# Shaping a nanobody against a lipoyl-binding domain

The binder covers a surface of strands and loops where acidic side chains lie beside small nonpolar patches. This surface belongs to the lipoyl-binding domain of the dihydrolipoyllysine-residue acetyltransferase component of pyruvate dehydrogenase complex from Cupriavidus necator.

Target: TIEVKVPDIGDYDAVPVIEVHVKAGDTINAEDAVVTLESDKATMDVPSPQGGVVKEVKVKVGDNVAEGTLLLILE

Starting nanobody: QLQLVESGGGLVQAGGSLRLSCTASGSTYFMGWFRQGPGKEREFVAVIIVGRGRTYYVDSVKGRFTISRDNAKNTLYLQMNSLKSEDTAVYYCAALEKGRRGDYYWGKGTRVTVSS

The two are predicted to dock like this:
């Protein structure tokens, strides 16, 4: 399994998830956006580092997340 | 400390309408509504990105609920039309202050009960 986590979010301690683009069972490719985060300066898509099948999604819209927060697990 | 004060909740028949209000005591960049139904987790309802004006809604309320903001009064509104029993919940105003911290501030909630 592969863990997909929030990347470096710069000068922010945490930011909200405003959209989740994937669900368990989806097949995704590397660089596909998996979630969208919102800061006071920008909207940020988080890309998947690799392709695979989504085993489990660990976040929902409205969650406040920081660098390293687990977003999903790929099989 | 950013403070949020909600109002407008109540008992309403299915098909009816309510308008919720939330006044914030300080600057925000993200204001929205979450709700928690009986025995359920708190869920996202709608949000407005202050300044950019962008709105997002959970699918179950699209077309029925409208989020808006009066910048002069620093007040967030949720117009809820065509209410269903599944909309019964405590509705919480939520906001993020501008800056790096990213901490949510929450109101105490306002109860909406939709009867059939």
């Amino acid at each position: 399994t592969i863990e997909v986590k929030v990347p470096d979010i710069g000068d922010y301690d945490a930011v909200p998830v405003i959209e989740v683009h994937v669900k368990a069972g989806d097949t995704i490719n590397a660089e596909d956006a998996v979630v969208t985060l919102e800061s006071d300066k920008a909207t940020m898509d988080v890309p998947s580092p690799q392709g695979g099948v989504v085993k489990e999604v660990k976040v929902k819209v409205g969650d406040n997340v920081a660098e390293g927060t687990l977003l999903l697990i790929l099989e | 400390q950013l403070q949020l004060v909600e109002s407008g909740g109540g008992l309403v028949q299915a098909g009816g309408s309510l308008r919720l209000s939330c006044t914030a005591s300080g600057s925000t960049y993200f204001m929205g509504w979450f709700r928690q139904g009986p025995g359920k987790e708190r869920e996202f309802v709608a949000v407005i990105i202050v300044g950019r004006g962008r709105t997002y809604y959970v699918d179950s309320v699209k077309g029925r609920f409208t989020i808006s903001r009066d910048n002069a009064k620093n007040t967030l509104y949720l117009q809820m039309n065509s209410l269903k029993s599944e909309d019964t919940a405590v509705y919480y105003c939520a906001a993020l202050e501008k800056g790096r911290r990213g901490d949510y501030y929450w109101g105490k909630g306002t109860r909406v009960t939709v009867s059939s």

Nothing here is measured in a lab: structures and outcomes alike are computer predictions. Each trial makes swaps in the template, the best design so far. Numbering runs sequentially along each chain, not by an antibody scheme, and CDR1 to CDR3 are the binder's variable loops.

## Trial 1

Q: In CDR2, R52 salt-bridges target E38 and hydrogen-bonds to the backbone from S39 to K41. In CDR3, R101 grazes target D13 and A14. Does R52->E + R101->K bind more tightly or more loosely?

A: Neither; predicted binding is about the same. E52 faces the like-charged E38, while K101 takes over binder R100's backbone bonds to target D11 and D13. Gains there may offset losses at 52.

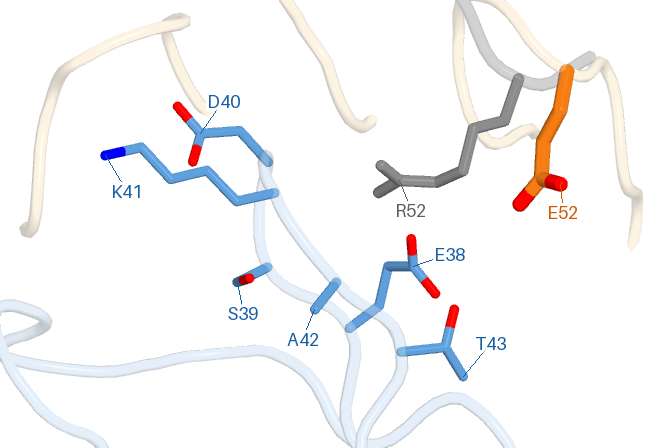
R52->E, with the old side chain gray, the new one orange and target E38 to T43 blue. Dashes in these pictures mark polar contacts in a single prediction; the text counts only contacts that most of the models share.

## Trial 2

Q: L96 in CDR3 rests against target P16. Is L96->I an upgrade or a downgrade?

A: A predicted upgrade, and the new template. I96 still meets P16, while binder R54 gains a salt bridge to target E38 and binder Y56 also reaches it. Isoleucine's branching may subtly reseat the binder.

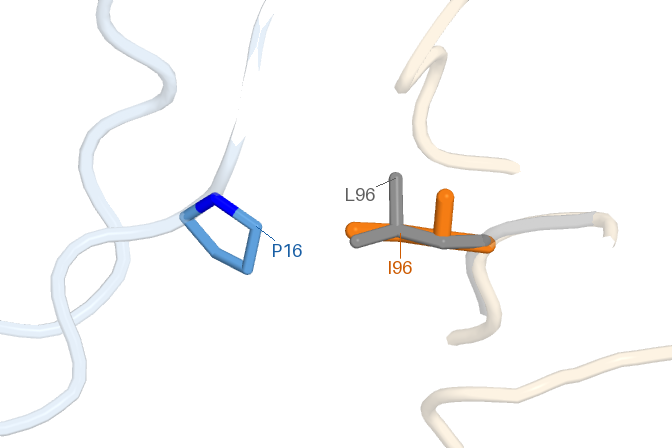
L96->I beside target P16.

## Trial 3

Q: V47, in the strand entering CDR2, has no consistent target contact. How does V47->L affect affinity?

A: Predicted affinity falls sharply. No reliable binding arrangement emerges, so contacts cannot explain it; leucine may lack room among its present neighbours.

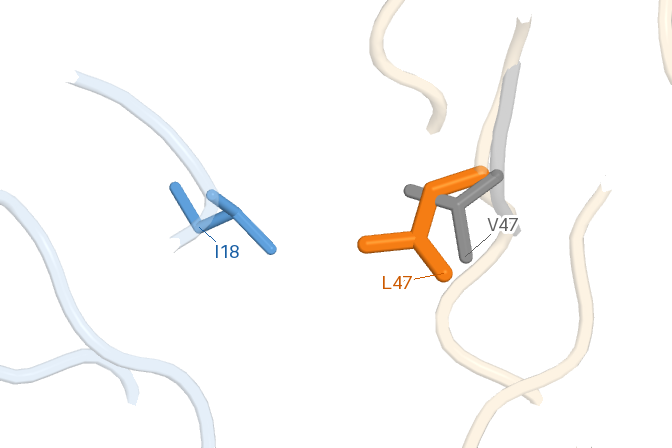
V47->L overlaid on the template's pose, near target I18.

## Trial 4

Q: The backbone of G99 in CDR3 hydrogen-bonds to target D40. Does G99->T hold on more tightly?

A: Seemingly not; its modelled grip loosens. T99 only brushes target Y12, and both the D40 bond and binder R54's bridge to target E38 disappear. The loop probably relies on glycine's flexibility.

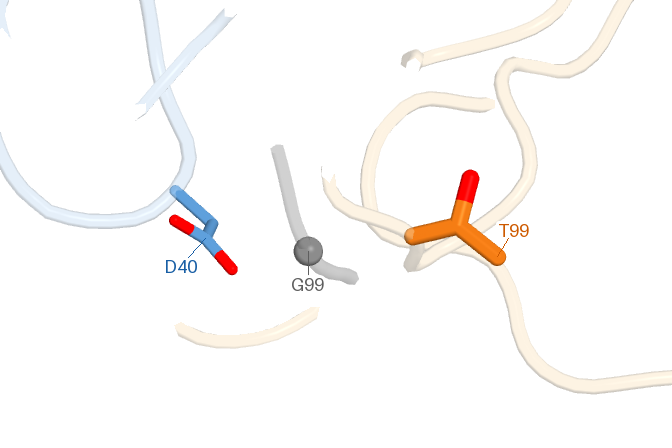
G99->T with target D40.

## Trial 5

Q: I49 in CDR2 lies against target E38. Does I49->T tighten or loosen binding?

A: It loosens predicted binding. T49 touches target I18 and E38, but binder R52 loses its bond to target D40, and binder R54 its links to E38 and T43. A smaller, polar residue may support these arginines less well.

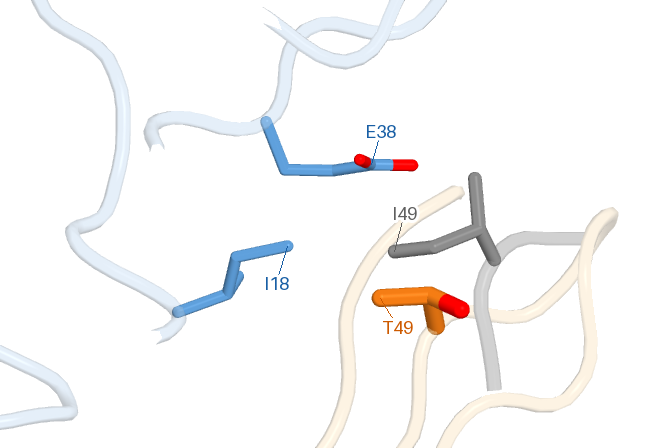
I49->T near target I18 and E38.

## Trial 6

Q: K98 in CDR3 only skims target D40. Is K98->L a step up or down?

A: A step down in predicted binding. L98 settles against D40, while binder Y56 loses contact with target E38. Trading a positive charge for hydrocarbon beside an acid may cost more than this packing returns.

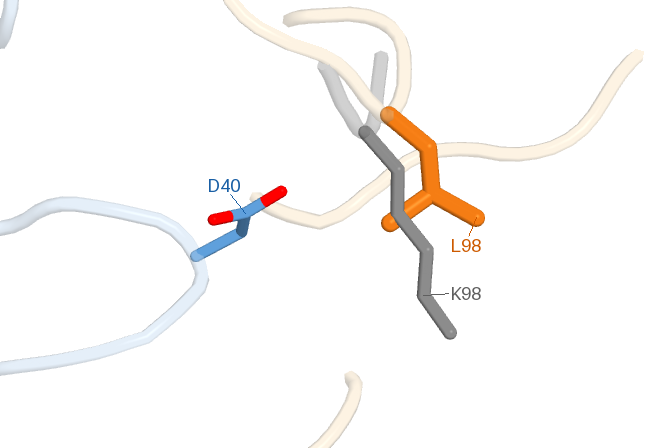
K98->L beside target D40.

## Trial 7

Q: Y29 in CDR1 hydrogen-bonds to target E38's backbone, while binder R52 pairs with its charge. What does Y29->N + R52->L do to affinity?

A: Computed affinity drops steeply, leaving no dependable model of the complex. Both swaps plausibly weaken the hold around E38, but their shares cannot be separated here.

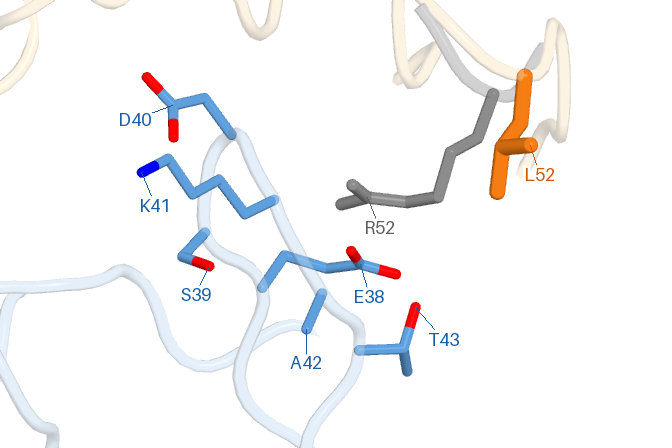
R52->L overlaid on the template's pose, with target E38 to T43.

## Trial 8

Q: Binder K98 lightly touches target D40, as binder R101 does D13 and A14. Does K98->N + R101->P grip more firmly?

A: Seemingly not; the predicted grip is far looser. N98 remains marginal and P101 meets target Y12, while CDR2 loses bonds to target E38 and D40. A reshaped CDR3 may shift the whole binder.

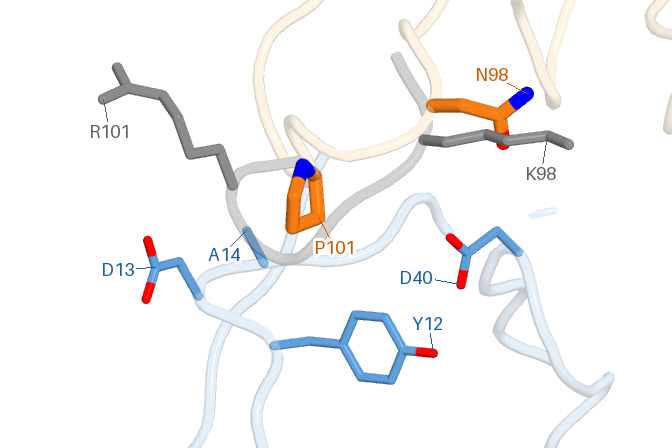
K98->N + R101->P with target Y12, D13, A14 and D40.

## Trial 9

Q: Binder Y29 contacts target E38 to D40, and R100 in CDR3 holds target D13 by salt bridge and backbone bond. Is Y29->L + R100->W tighter or looser than the template?

A: Much looser, as predicted, with no trustworthy placement on the target. Losing polar side chains at both acidic patches is a likely cause.

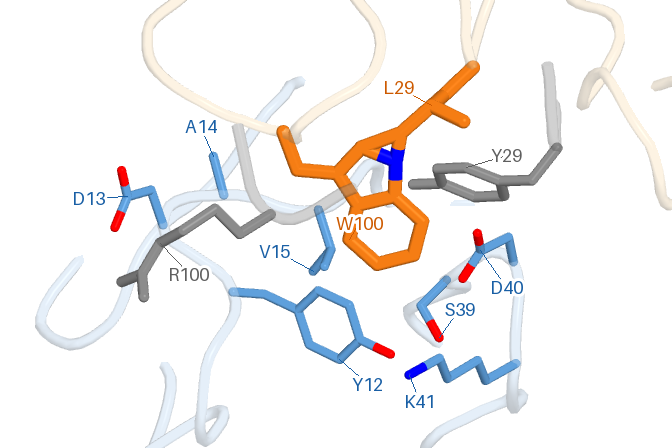
Y29->L + R100->W with target Y12 to V15 and S39 to K41.

## Trial 10

Q: Binder I49 leans on target E38, and binder R101 skirts D13 and A14. Is I49->L + R101->P an upgrade or a downgrade?

A: A large predicted downgrade. L49 keeps E38 and P101 meets target Y12, but binder R52 and Y56 lose hydrogen bonds. Proline, shared with trial 8, is suspect, though not tested alone.

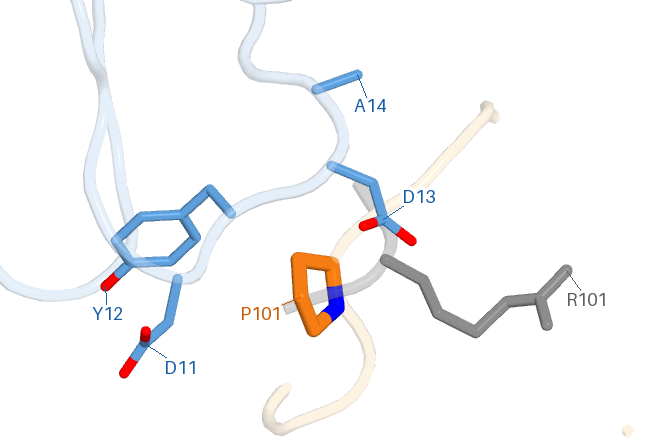
R101->P beside target D11 to A14.

## Trial 11

Q: Binder R52 bridges to target E38, bonds to the adjoining backbone and touches A42. How does R52->L alone affect affinity?

A: Expected affinity decreases greatly. L52 scarcely reaches target E38 and T43, and binder R100 loses its bridge to target D13. Leucine presumably cannot replace arginine's polar bonds. Glutamate's tolerance in trial 1 may reflect its polarity or the accompanying K101.

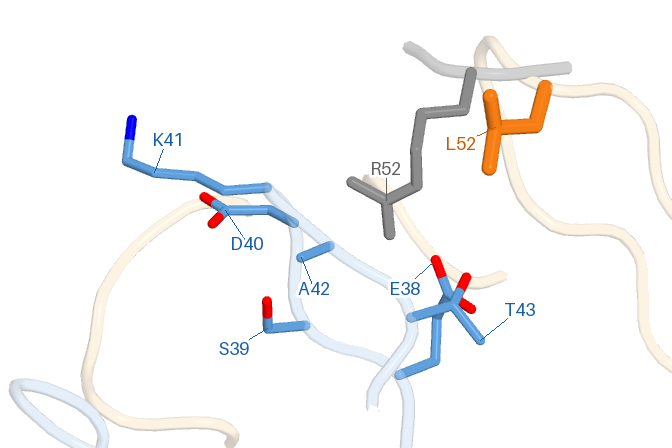
R52->L with target E38 to T43.

## Trial 12

Q: Binder Y29 and R52 both engage target E38 to D40. Does Y29->Q + R52->N hold on more tightly?

A: Seemingly not; its computed grip weakens drastically, and no convincing complex forms. Polarity alone appears insufficient for this pair, perhaps because ring shape and reach also matter.

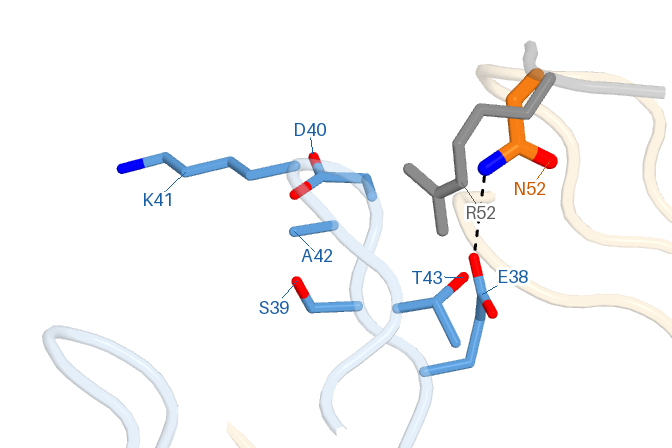
R52->N with target E38 to T43.

## Trial 13

Q: Binder V47 makes no lasting contact, while Y56, just past CDR2, touches target I18 and E19 and hydrogen-bonds to E38. Does V47->L + Y56->A bind more tightly or more loosely?

A: More tightly in the prediction, and both swaps enter the template. L47 meets I18, which A56 hardly reaches. Binder R54 gains contact with I18 and a salt bridge to E19, although binder R52 loses some backbone bonds. Since L47 alone fares badly, removing the tyrosine ring probably makes room for it.

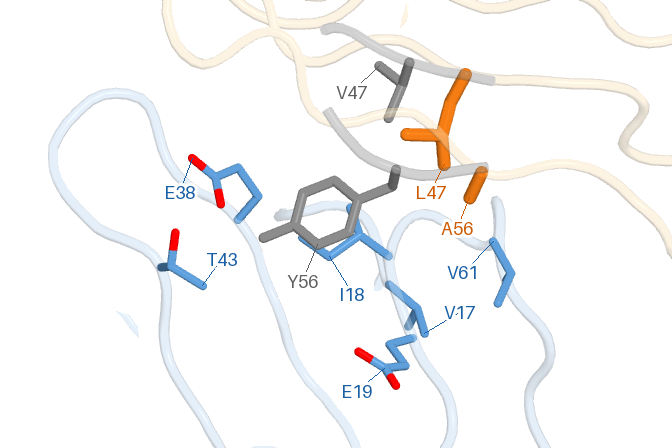
V47->L + Y56->A with target V17, I18, E19, E38, T43 and V61.

## Trial 14

Q: In this template, binder K98 salt-bridges target D40. Is K98->P a step up or down?

A: A predicted step up, and it is carried forward. P98 rests on D40 without the bridge. Binder Y29 gains a bond to target E38's backbone, and binder R100 replaces R101 in pairing with target D13's backbone. Proline may stiffen CDR3 in a useful shape, as leucine and asparagine would not, though those were tried in an earlier template.

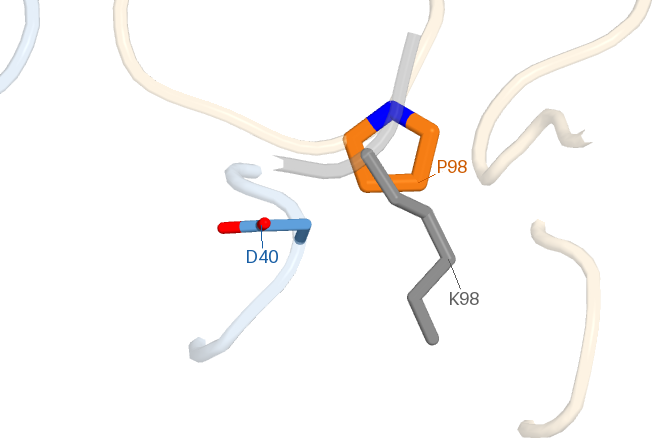
K98->P beside target D40.

## Trial 15

Q: Binder Y29 lies along target E38 to D40 and bonds to E38's backbone. What does Y29->H do to affinity?

A: Modelled affinity decreases sharply. H29 touches the same residues but lacks the hydrogen bond, suggesting that the reach of tyrosine's hydroxyl matters.

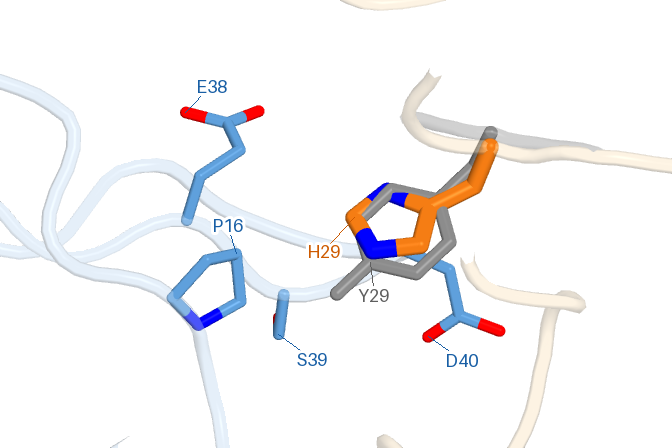
Y29->H with target P16 and E38 to D40.

## Trial 16

Q: Binder Y29 bonds to target E38's backbone, and binder R101 pairs backbone to backbone with target A14. Does Y29->H + R101->Y grip more firmly?

A: Seemingly not; its predicted grip is much weaker, and its position on the target is uncertain. H29 could account for the loss, and Y101 offers no evident rescue.

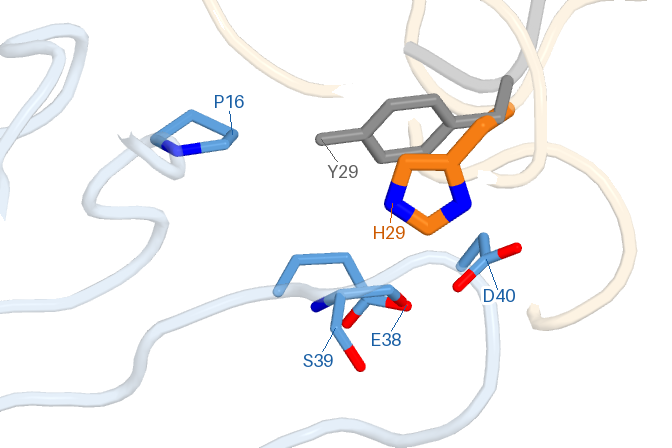
Y29->H near target P16, E38, S39 and D40.

## The resulting design

The best design carries V47->L + Y56->A + L96->I + K98->P. It is predicted to bind far better than the starting nanobody, with a confidently modelled interface.

Final sequence: QLQLVESGGGLVQAGGSLRLSCTASGSTYFMGWFRQGPGKEREFVALIIVGRGRTAYVDSVKGRFTISRDNAKNTLYLQMNSLKSEDTAVYYCAAIEPGRRGDYYWGKGTRVTVSS

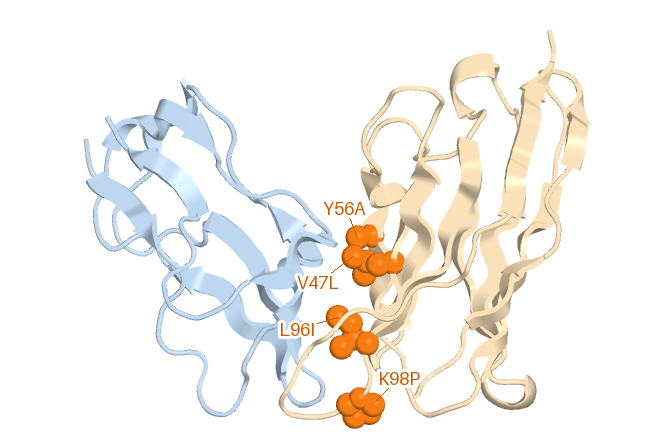
The whole final complex, with the target pale blue, the binder pale orange and side chains that differ from the start as orange spheres.

## What this target wants

At the acidic patches, the predictions favor long, positive side chains: binder R52 at target E38, R54 at E19 and R100 at D13. They also favor tyrosine at binder position 29, reaching E38's backbone.

Nonpolar patches suit fitted hydrophobic residues: binder F30 and I96 on target P16, F44 on V61, and L47 on I18 when paired with a small residue at binder position 56. At binder position 49, isoleucine is preferred to threonine.

In CDR3, backbone shape appears important. The favored loop has proline at 98 and glycine at 99 beside target D40, while binder R101, G102 and Y104 hydrogen-bond to target A14, N64 and G62 respectively.

The predictions argue against histidine at binder position 29, leucine at 52 or 98, threonine at 99, and leucine at 47 while Y56 remains. Proline at 101 and tryptophan at 100 also look risky, though the evidence comes only from paired swaps.